Target, an ArpU family transcriptional regulator from Bacillus: MNQLSFFTYVGEKEIRPFVIEELKKYKVLRVRFQNQQERMEIGADILFPELRKIDAHELKYRQLHRAFEHALDREEQQILEMKYMSATELNDDYIYTVLGMKRGKFYRKRKSGILNFATALEMI

Starting minibinder, 65 residues: DSESESESSEERLIRLVELSWQLQRKLIIVRALKRKHPADAAKFEKMEKKILREMRRVKRLAANQ

Structure prediction before any mutation:
């Protein structure tokens, strides 16, 4: 089955909930690895060398981070971060106003960001 | 490439784990689509079977590391 046939059944509306779930995972894992990075700077990994074995959470973070950082442009990143990864729920008009973006461009970029992130994760 | 030969088995395992997660995401989506589109269930069942075959292949390759 080619990607075009699968995409016909999985438009942005259908894939959006799954992408939002991955973005929420990325938000949490990012905090976890920021805390882990601070512990490594203190030298904790030197005292416990076995912590350098493959960590599934670190690996998942790296996969999501590559997709977020390299498959999305800056505007897509800002939109998805503010809409789906912020500590408080922000409404759409606040987001595009703060970003200096017209409403139409905001929704176009949100849609393309969701599709690009899903494509990078091989969800579609 | 050949410059990763000293870490090649670990790098291969990492790639296989990431592929496994990609397949798991597709599987979850296909199963949800099968529920949502019962008229197309046979098509989604074929996709599901293909994904499961690939997941078994990845598991076998990882076990040989």
């Amino acid at each position: 089955m080619n990607q075009l046939s699968f995409f016909t059944y999985v438009g942005e509306k259908e894939i959006r909930p799954f992408v939002i779930e991955e973005l929420k995972k990325y938000k949490v894992l990012r905090v976890r690895f920021q805390n882990q990075q601070e512990r490594m700077e203190i030298g904790a990994d030197i005292l416990f060398p076995e912590l350098r074995k493959i960590d599934a959470h670190e690996l998942k973070y790296r996969q999501l981070h590559r997709a977020f950082e390299h498959a999305l442009d800056r505007e897509e990143q800002q939109i998805l971060e503010m809409k789906y990864m912020s500590a408080t729920e922000l409404n759409d008009d606040y987001i595009y106003t703060v970003l200096g973006m017209k409403r139409g461009k905001f929704y176009r970029k949100r849609k393309s960001g969701i599709l690009n992130f899903a494509t990078a994760l091989e969800m579609i | 490439d050949s410059e990763s030969e000293s870490e090649s088995s670990e790098e291969r395992l990492i790639r296989l784990v990431e592929l496994s997660w990609q397949l798991q995401r597709k599987l979850i989506i296909v199963r949800a689509l099968k529920r949502k589109h019962p008229a197309d269930a046979a098509k989604f069942e074929k996709m599901e079977k293909k994904i499961l075959r690939e997941m078994r292949r990845v598991k076998r390759l990882a076990a040989n590391q």

The binder's first helix runs from target Ile54, Leu59 and Gln63, past Glu22 and the Leu121–Met123 stretch, to Phe18 and Glu14. Its second helix reaches target Phe6 and Tyr9. All structures and binding outcomes here are computed, not measured. Each candidate is built on the template, the best design so far, and every substitution is in the binder.

## Candidate 1

Where does Ser2Asn/Trp21Asn/Ala32His/Arg57Glu stand against the starting design?

Result: Ahead in predicted binding, so it becomes the template. His32 keeps alanine's contact with target Phe18 and adds a hydrogen bond to Glu14. Asn21 gives up tryptophan's packing against target Ala56, Leu59 and Lys60, while binder Arg25 no longer sits near the like-charged Lys60. Positions 2 and 57 make no lasting contact. No single substitution can be credited.

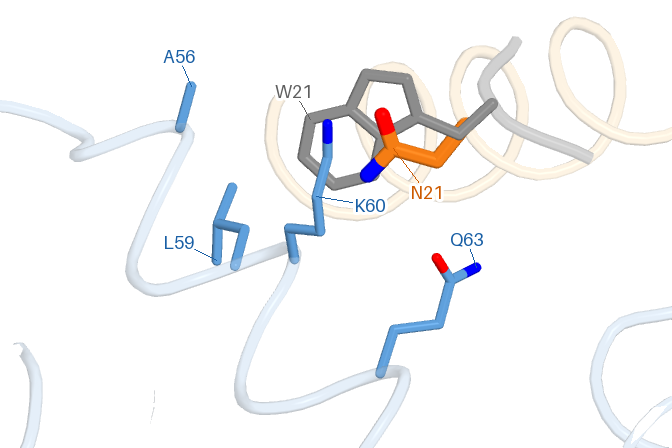
Trp21Asn, with the old side chain gray, the new one orange, and target Ala56, Leu59, Lys60 and Gln63 blue. These views use one predicted model apiece and draw its polar contacts as dashes; the text counts only contacts that most of the models share.

## Candidate 2

What verdict does Leu13Val/His32Ile earn?

Result: Strongly unfavourable; predicted binding falls, and no reliable complex emerges. Isoleucine cannot make His32's hydrogen bond to target Glu14, and valine shortens the side chain resting on target Ile54. Either could contribute.

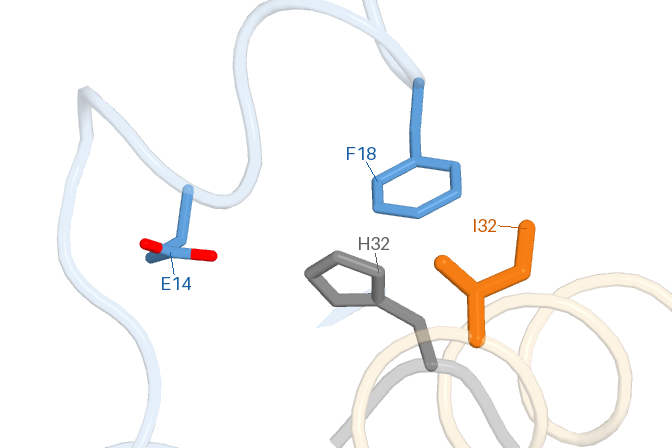
His32Ile beside target Glu14 and Phe18.

## Candidate 3

What is the call on Glu18Trp/Lys26Tyr: keep, cut or indifferent?

Result: Cut; predicted binding worsens. Trp18 trades glutamate's salt bridge with target Arg66 for packing against Gln63. Tyr26 retains lysine's hydrogen bond to the target Glu122 backbone and also reaches Asn2 and Gln3. Binder Gln22 gains hydrogen bonds, but Arg25 again approaches target Lys60, so poorer charge pairing may outweigh the additions.

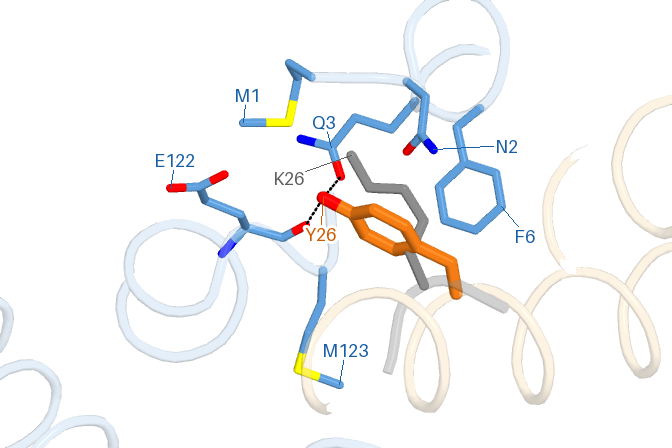
Lys26Tyr near target Asn2, Gln3 and Glu122.

## Candidate 4

How does Arg25Gly/His32Lys/Phe44Tyr/Met47Gln compare with the template?

Result: It is predicted to underperform badly, with no dependable binding mode. Glycine removes Arg25's salt bridge to target Glu22, hydrogen bond to Gln63 and packing against Leu121 and Met123, and it tends to destabilize helices. That is a plausible cause, though the other substitutions also alter interface residues.

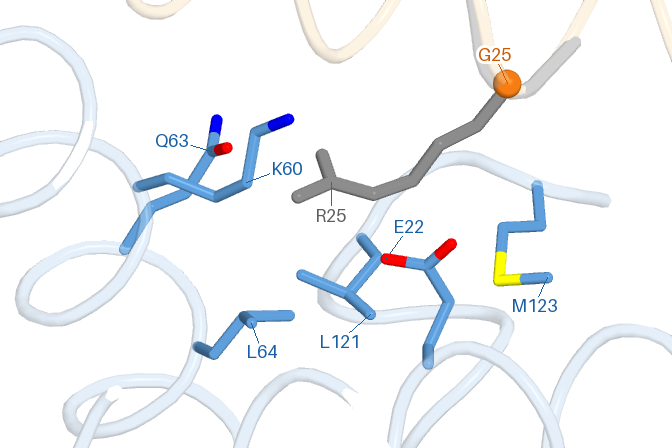
Arg25Gly, overlaid on the earlier design's pose, with target Glu22, Gln63, Leu121 and Met123.

## Candidate 5

Does Gln22His/Ile28Trp/Ile29Leu tighten or loosen the modelled complex?

Result: It loosens the modelled complex greatly, leaving the binder's placement uncertain. In the template, Gln22 meets target Glu122, Ile28 meets Phe18, and Ile29 nestles among Phe6, Ile15, Phe18 and Met123. Tryptophan's bulk or leucine's different branching may fit this hydrophobic patch poorly.

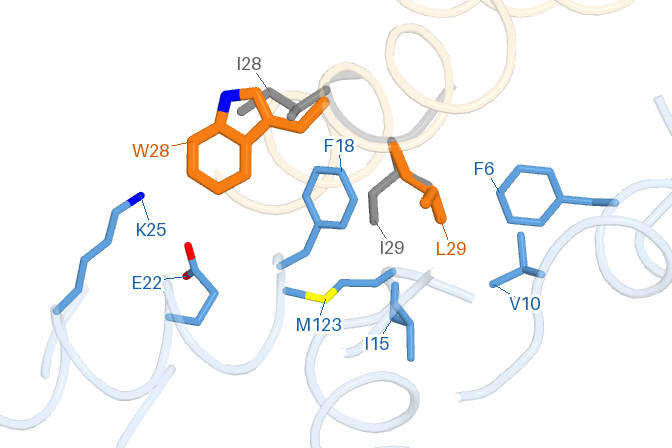
Ile29Leu and Ile28Trp among target Phe6, Ile15, Phe18 and Met123.

## Candidate 6

Would I regret ordering Lys36Glu/Lys43Arg?

Result: Probably; predicted binding gets worse. Reversing the charge at position 36 removes its salt bridge with target Glu14. Position 43 moves from target Met1 to hydrogen-bond with Tyr9, which apparently does not compensate.

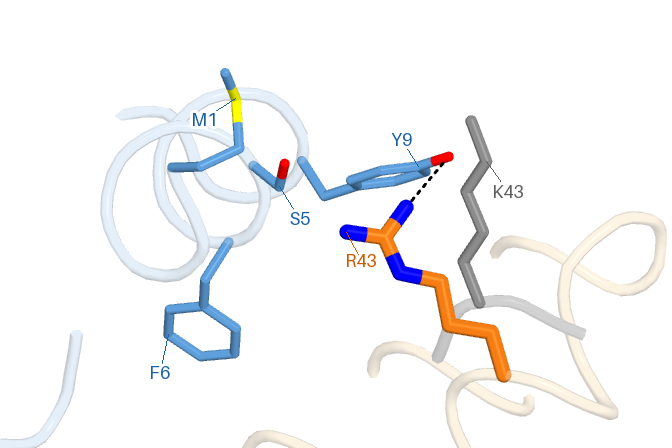
Lys43Arg near target Met1 and Tyr9.

## Candidate 7

Where does Glu18Trp/Asn21Tyr stand relative to the template?

Result: Ahead in predicted binding, and both substitutions carry forward. Trp18 gives up the salt bridge but spreads across target Leu59, Arg62, Gln63 and Arg66, hydrogen-bonding to the Leu59 backbone. Where Asn21 only grazed the target, Tyr21 covers Leu59, Lys60 and Gln63 and hydrogen-bonds to the Ala56 backbone. Trp18 packs less widely in candidate 3, suggesting that its value depends on its neighbours.

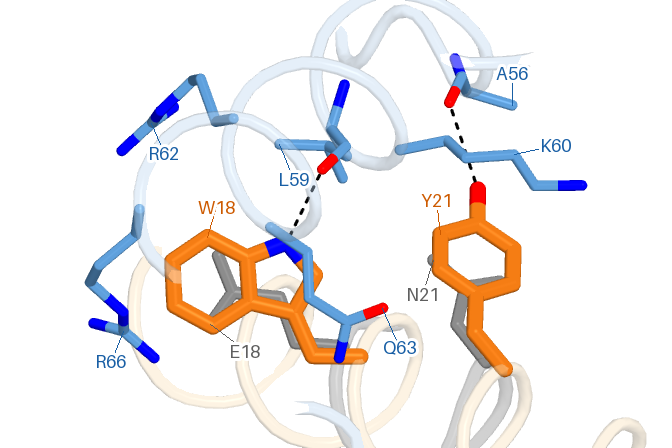
Glu18Trp and Asn21Tyr against target Ala56, Leu59, Gln63 and Arg66.

## Candidate 8

What is the verdict on Trp18Lys/Lys43Phe?

Result: Unfavourable; predicted binding goes down. Lys18 replaces broad ring packing with a positive charge near target Arg66, and binder Tyr21 loses contact with target Leu59 and Gln63. Phe43 settles against target Asn2 and Ser5, where lysine made only glancing contact with Ser5 and Tyr9, but this seems insufficient.

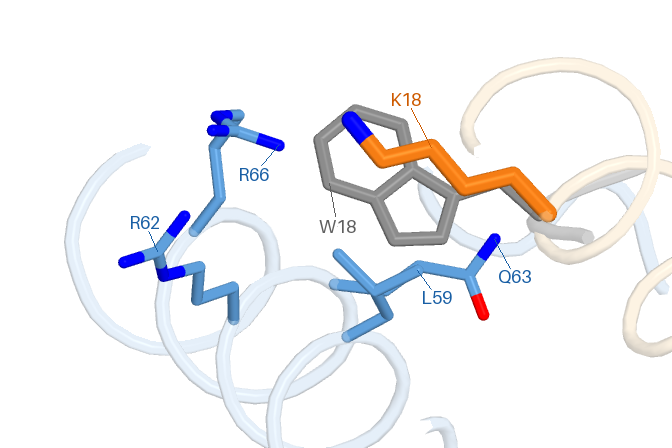
Trp18Lys beside target Leu59, Arg62, Gln63 and Arg66.

## Candidate 9

Keep, cut or indifferent for Asp1Ser/Ser4Thr/Trp18Glu?

Result: Cut; modelled binding weakens. Glu18 restores the salt bridge to target Arg66 but forfeits the ring's packing. Binder positions 1 and 4 make no lasting contact, so this is the clearest hint that tryptophan beats glutamate when Tyr21 is present.

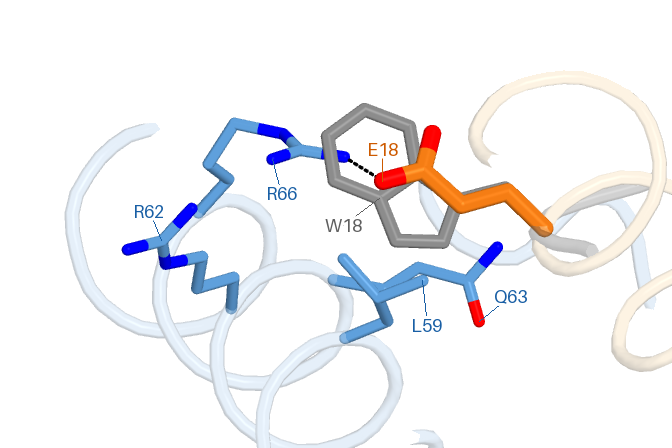
Trp18Glu beside target Leu59, Arg62, Gln63 and Arg66.

## Candidate 10

How does Trp18Glu/Tyr21Asn/Ile29Val affect this binder?

Result: It is expected to underperform the template. Val29 keeps isoleucine's contacts with target Ile15, Phe18 and Met123, so losing both aromatic rings around target Leu59 is the likelier cause.

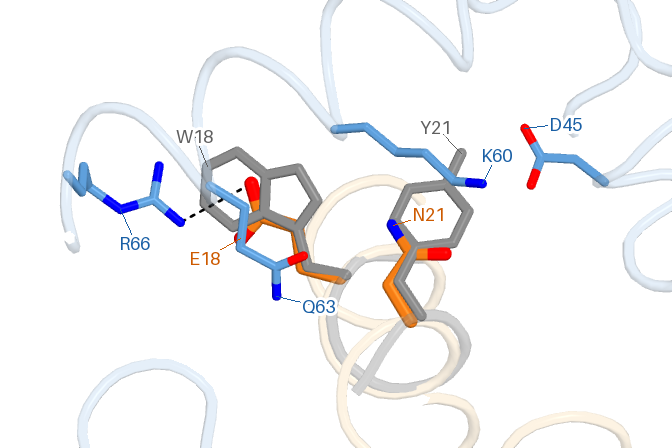
Trp18Glu and Tyr21Asn, with the old binder overlaid on the new pose, near target Lys60, Gln63 and Arg66.

## Candidate 11

Is the modelled complex tighter or looser with Tyr21Asn/Ile29Lys/Lys43Leu/Lys50Leu?

Result: It is predicted to be far looser, with no trustworthy arrangement. Lys29 would put a charge among target Ile15, Phe18 and Met123, probably a costly burial, while Tyr21's ring is also lost. Binder positions 43 and 50 have little or no target contact in the template.

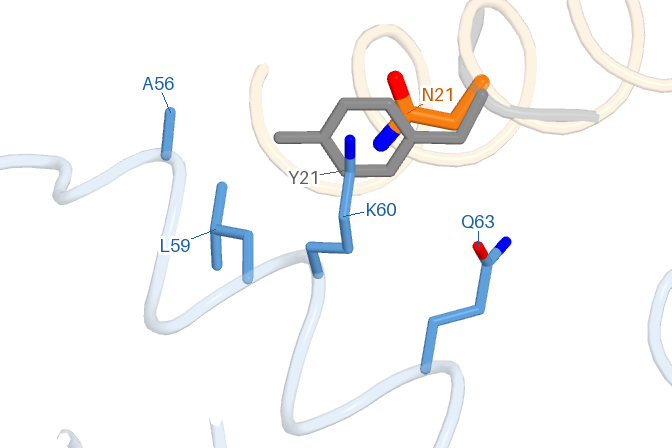
Tyr21Asn, overlaid on the earlier design's pose, with target Ala56, Leu59, Lys60 and Gln63.

## Candidate 12

Is Gln22Met/Arg25Phe/Val30Leu an order I would regret?

Result: Probably; predicted binding is much worse, and the binder cannot be placed reliably. Phenylalanine cannot reproduce Arg25's polar bonds to target Glu22 and Gln63. The other substitutions, at positions facing target Glu122 and Phe6, may share responsibility.

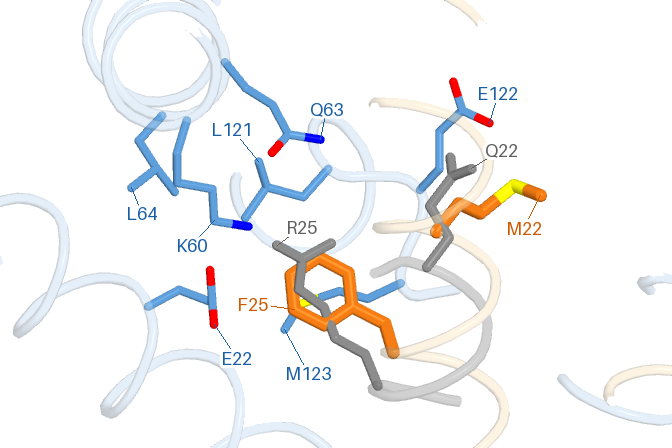
Arg25Phe and Gln22Met near target Glu22, Gln63 and Glu122.

## Candidate 13

Should Trp18Glu/Lys26Arg/Phe44Tyr/Met47Gln be kept or cut?

Result: Cut; predicted binding declines. Arg26 adds a salt bridge to target Glu122, but Trp18's packing disappears, and the more polar Tyr44 and Gln47 only brush the target's Phe6–Tyr9 region. Target Glu14 also exchanges its salt bridge with binder Lys36 for a hydrogen bond with His37. The lost packing may dominate.

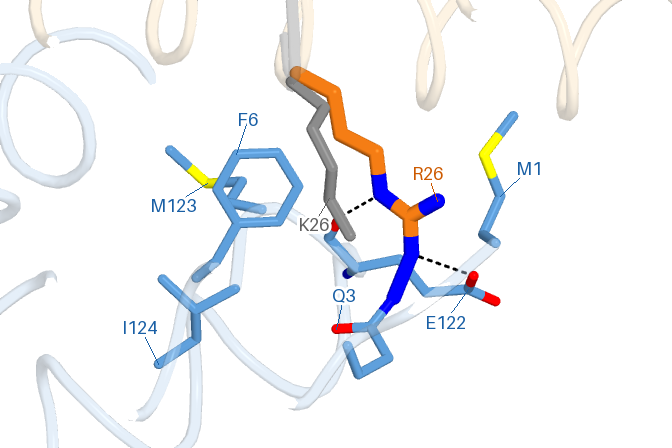
Lys26Arg near target Phe6, Glu122 and Met123.

## Candidate 14

How does Val17Ile/Arg25Phe/Lys26Met/Ile28Trp fare against the template?

Result: It falls far short in predicted binding, yielding no credible complex. Arg25's salt bridge partner, target Glu22, is again left without it, and tryptophan may crowd target Phe18. Both substitutions appear in earlier large losses, though neither is tested alone.

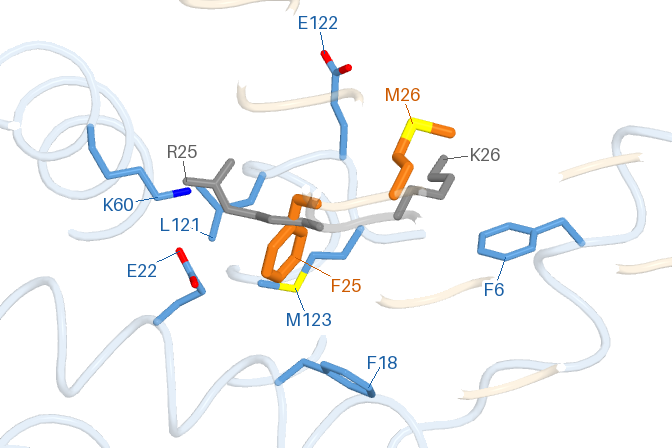
Arg25Phe and Lys26Met near target Phe6, Glu22, Glu122 and Met123.

## Candidate 15

In the model, does Gln22Leu/Ile28Lys/Lys49Gln tighten or loosen the complex?

Result: It tightens the modelled complex and becomes the template. Leu22 extends glutamine's contact with target Glu122 to Gln63 and Leu121. Lys28 still lies against target Phe18 and adds a salt bridge to Glu21, despite nearby target Lys25. Gln49 stays clear of the target. Wider packing, the new charge pair or both may explain the gain.

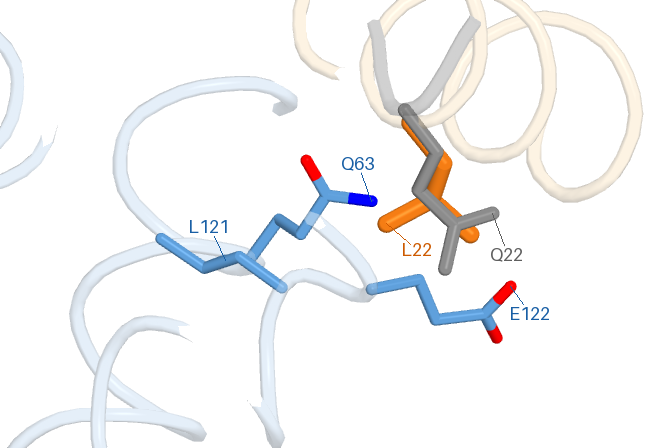
Gln22Leu against target Gln63, Leu121 and Glu122.

## Candidate 16

Would I regret choosing Trp18Glu/Met47Gln?

Result: Probably; computed binding gets worse. Glu18 again swaps broad packing for the salt bridge with target Arg66, and binder Tyr21 loses contact with target Gln63. Gln47 keeps target Phe6 and adds Met1, so position 18 is the likelier cause.

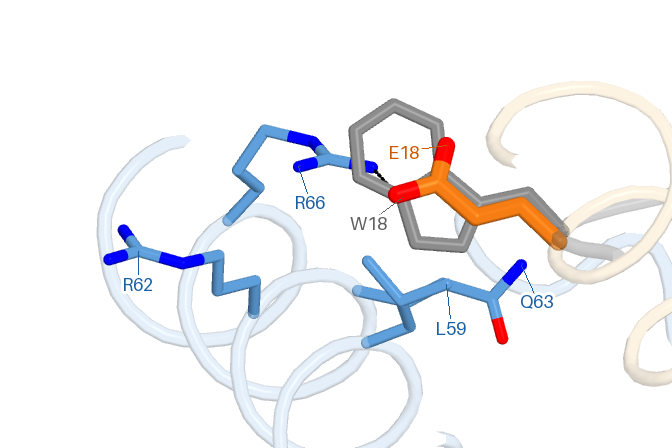
Trp18Glu against target Leu59, Arg62, Gln63 and Arg66.

## What this target wants

Candidate 15 is the best overall, with a confidently modelled interface and far better predicted binding than the start. It carries Ser2Asn/Glu18Trp/Trp21Tyr/Gln22Leu/Ile28Lys/Ala32His/Lys49Gln/Arg57Glu.

Final sequence: DNESESESSEERLIRLVWLSYLLQRKLKIVRHLKRKHPADAAKFEKMEQKILREMREVKRLAANQ

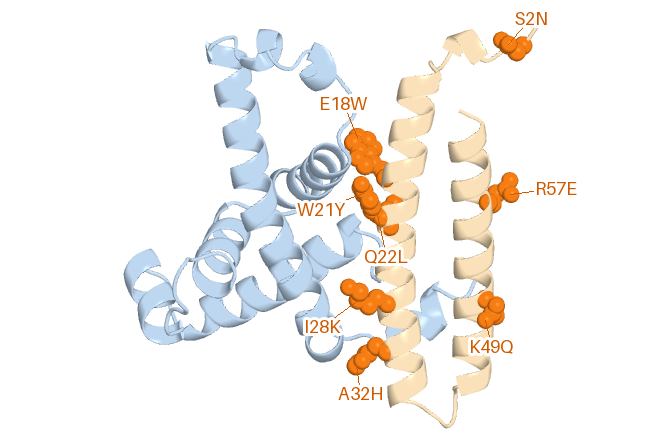
The final complex, with the target pale blue, the binder pale orange and side chains that differ from the start as orange spheres.

The predictions favor an interface carried by the binder's first helix. Trp18 and Tyr21 supply rings that pack around target Leu59 and hydrogen-bond to the target backbone. Leu22 adds nonpolar contact, Arg25 pairs with target Glu22, and Ile29 fills the hydrophobic patch at target Ile15, Phe18 and Met123. Binder Lys28 and His32 flank target Phe18 while reaching the acidic Glu21 and Glu14.

The predictions disfavor a charged residue at binder position 18 alongside Tyr21, and designs that replace Arg25 or carry Trp28, Lys29 or Glu36. Because these substitutions come in groups, each individual preference remains an inference, best supported for Trp18.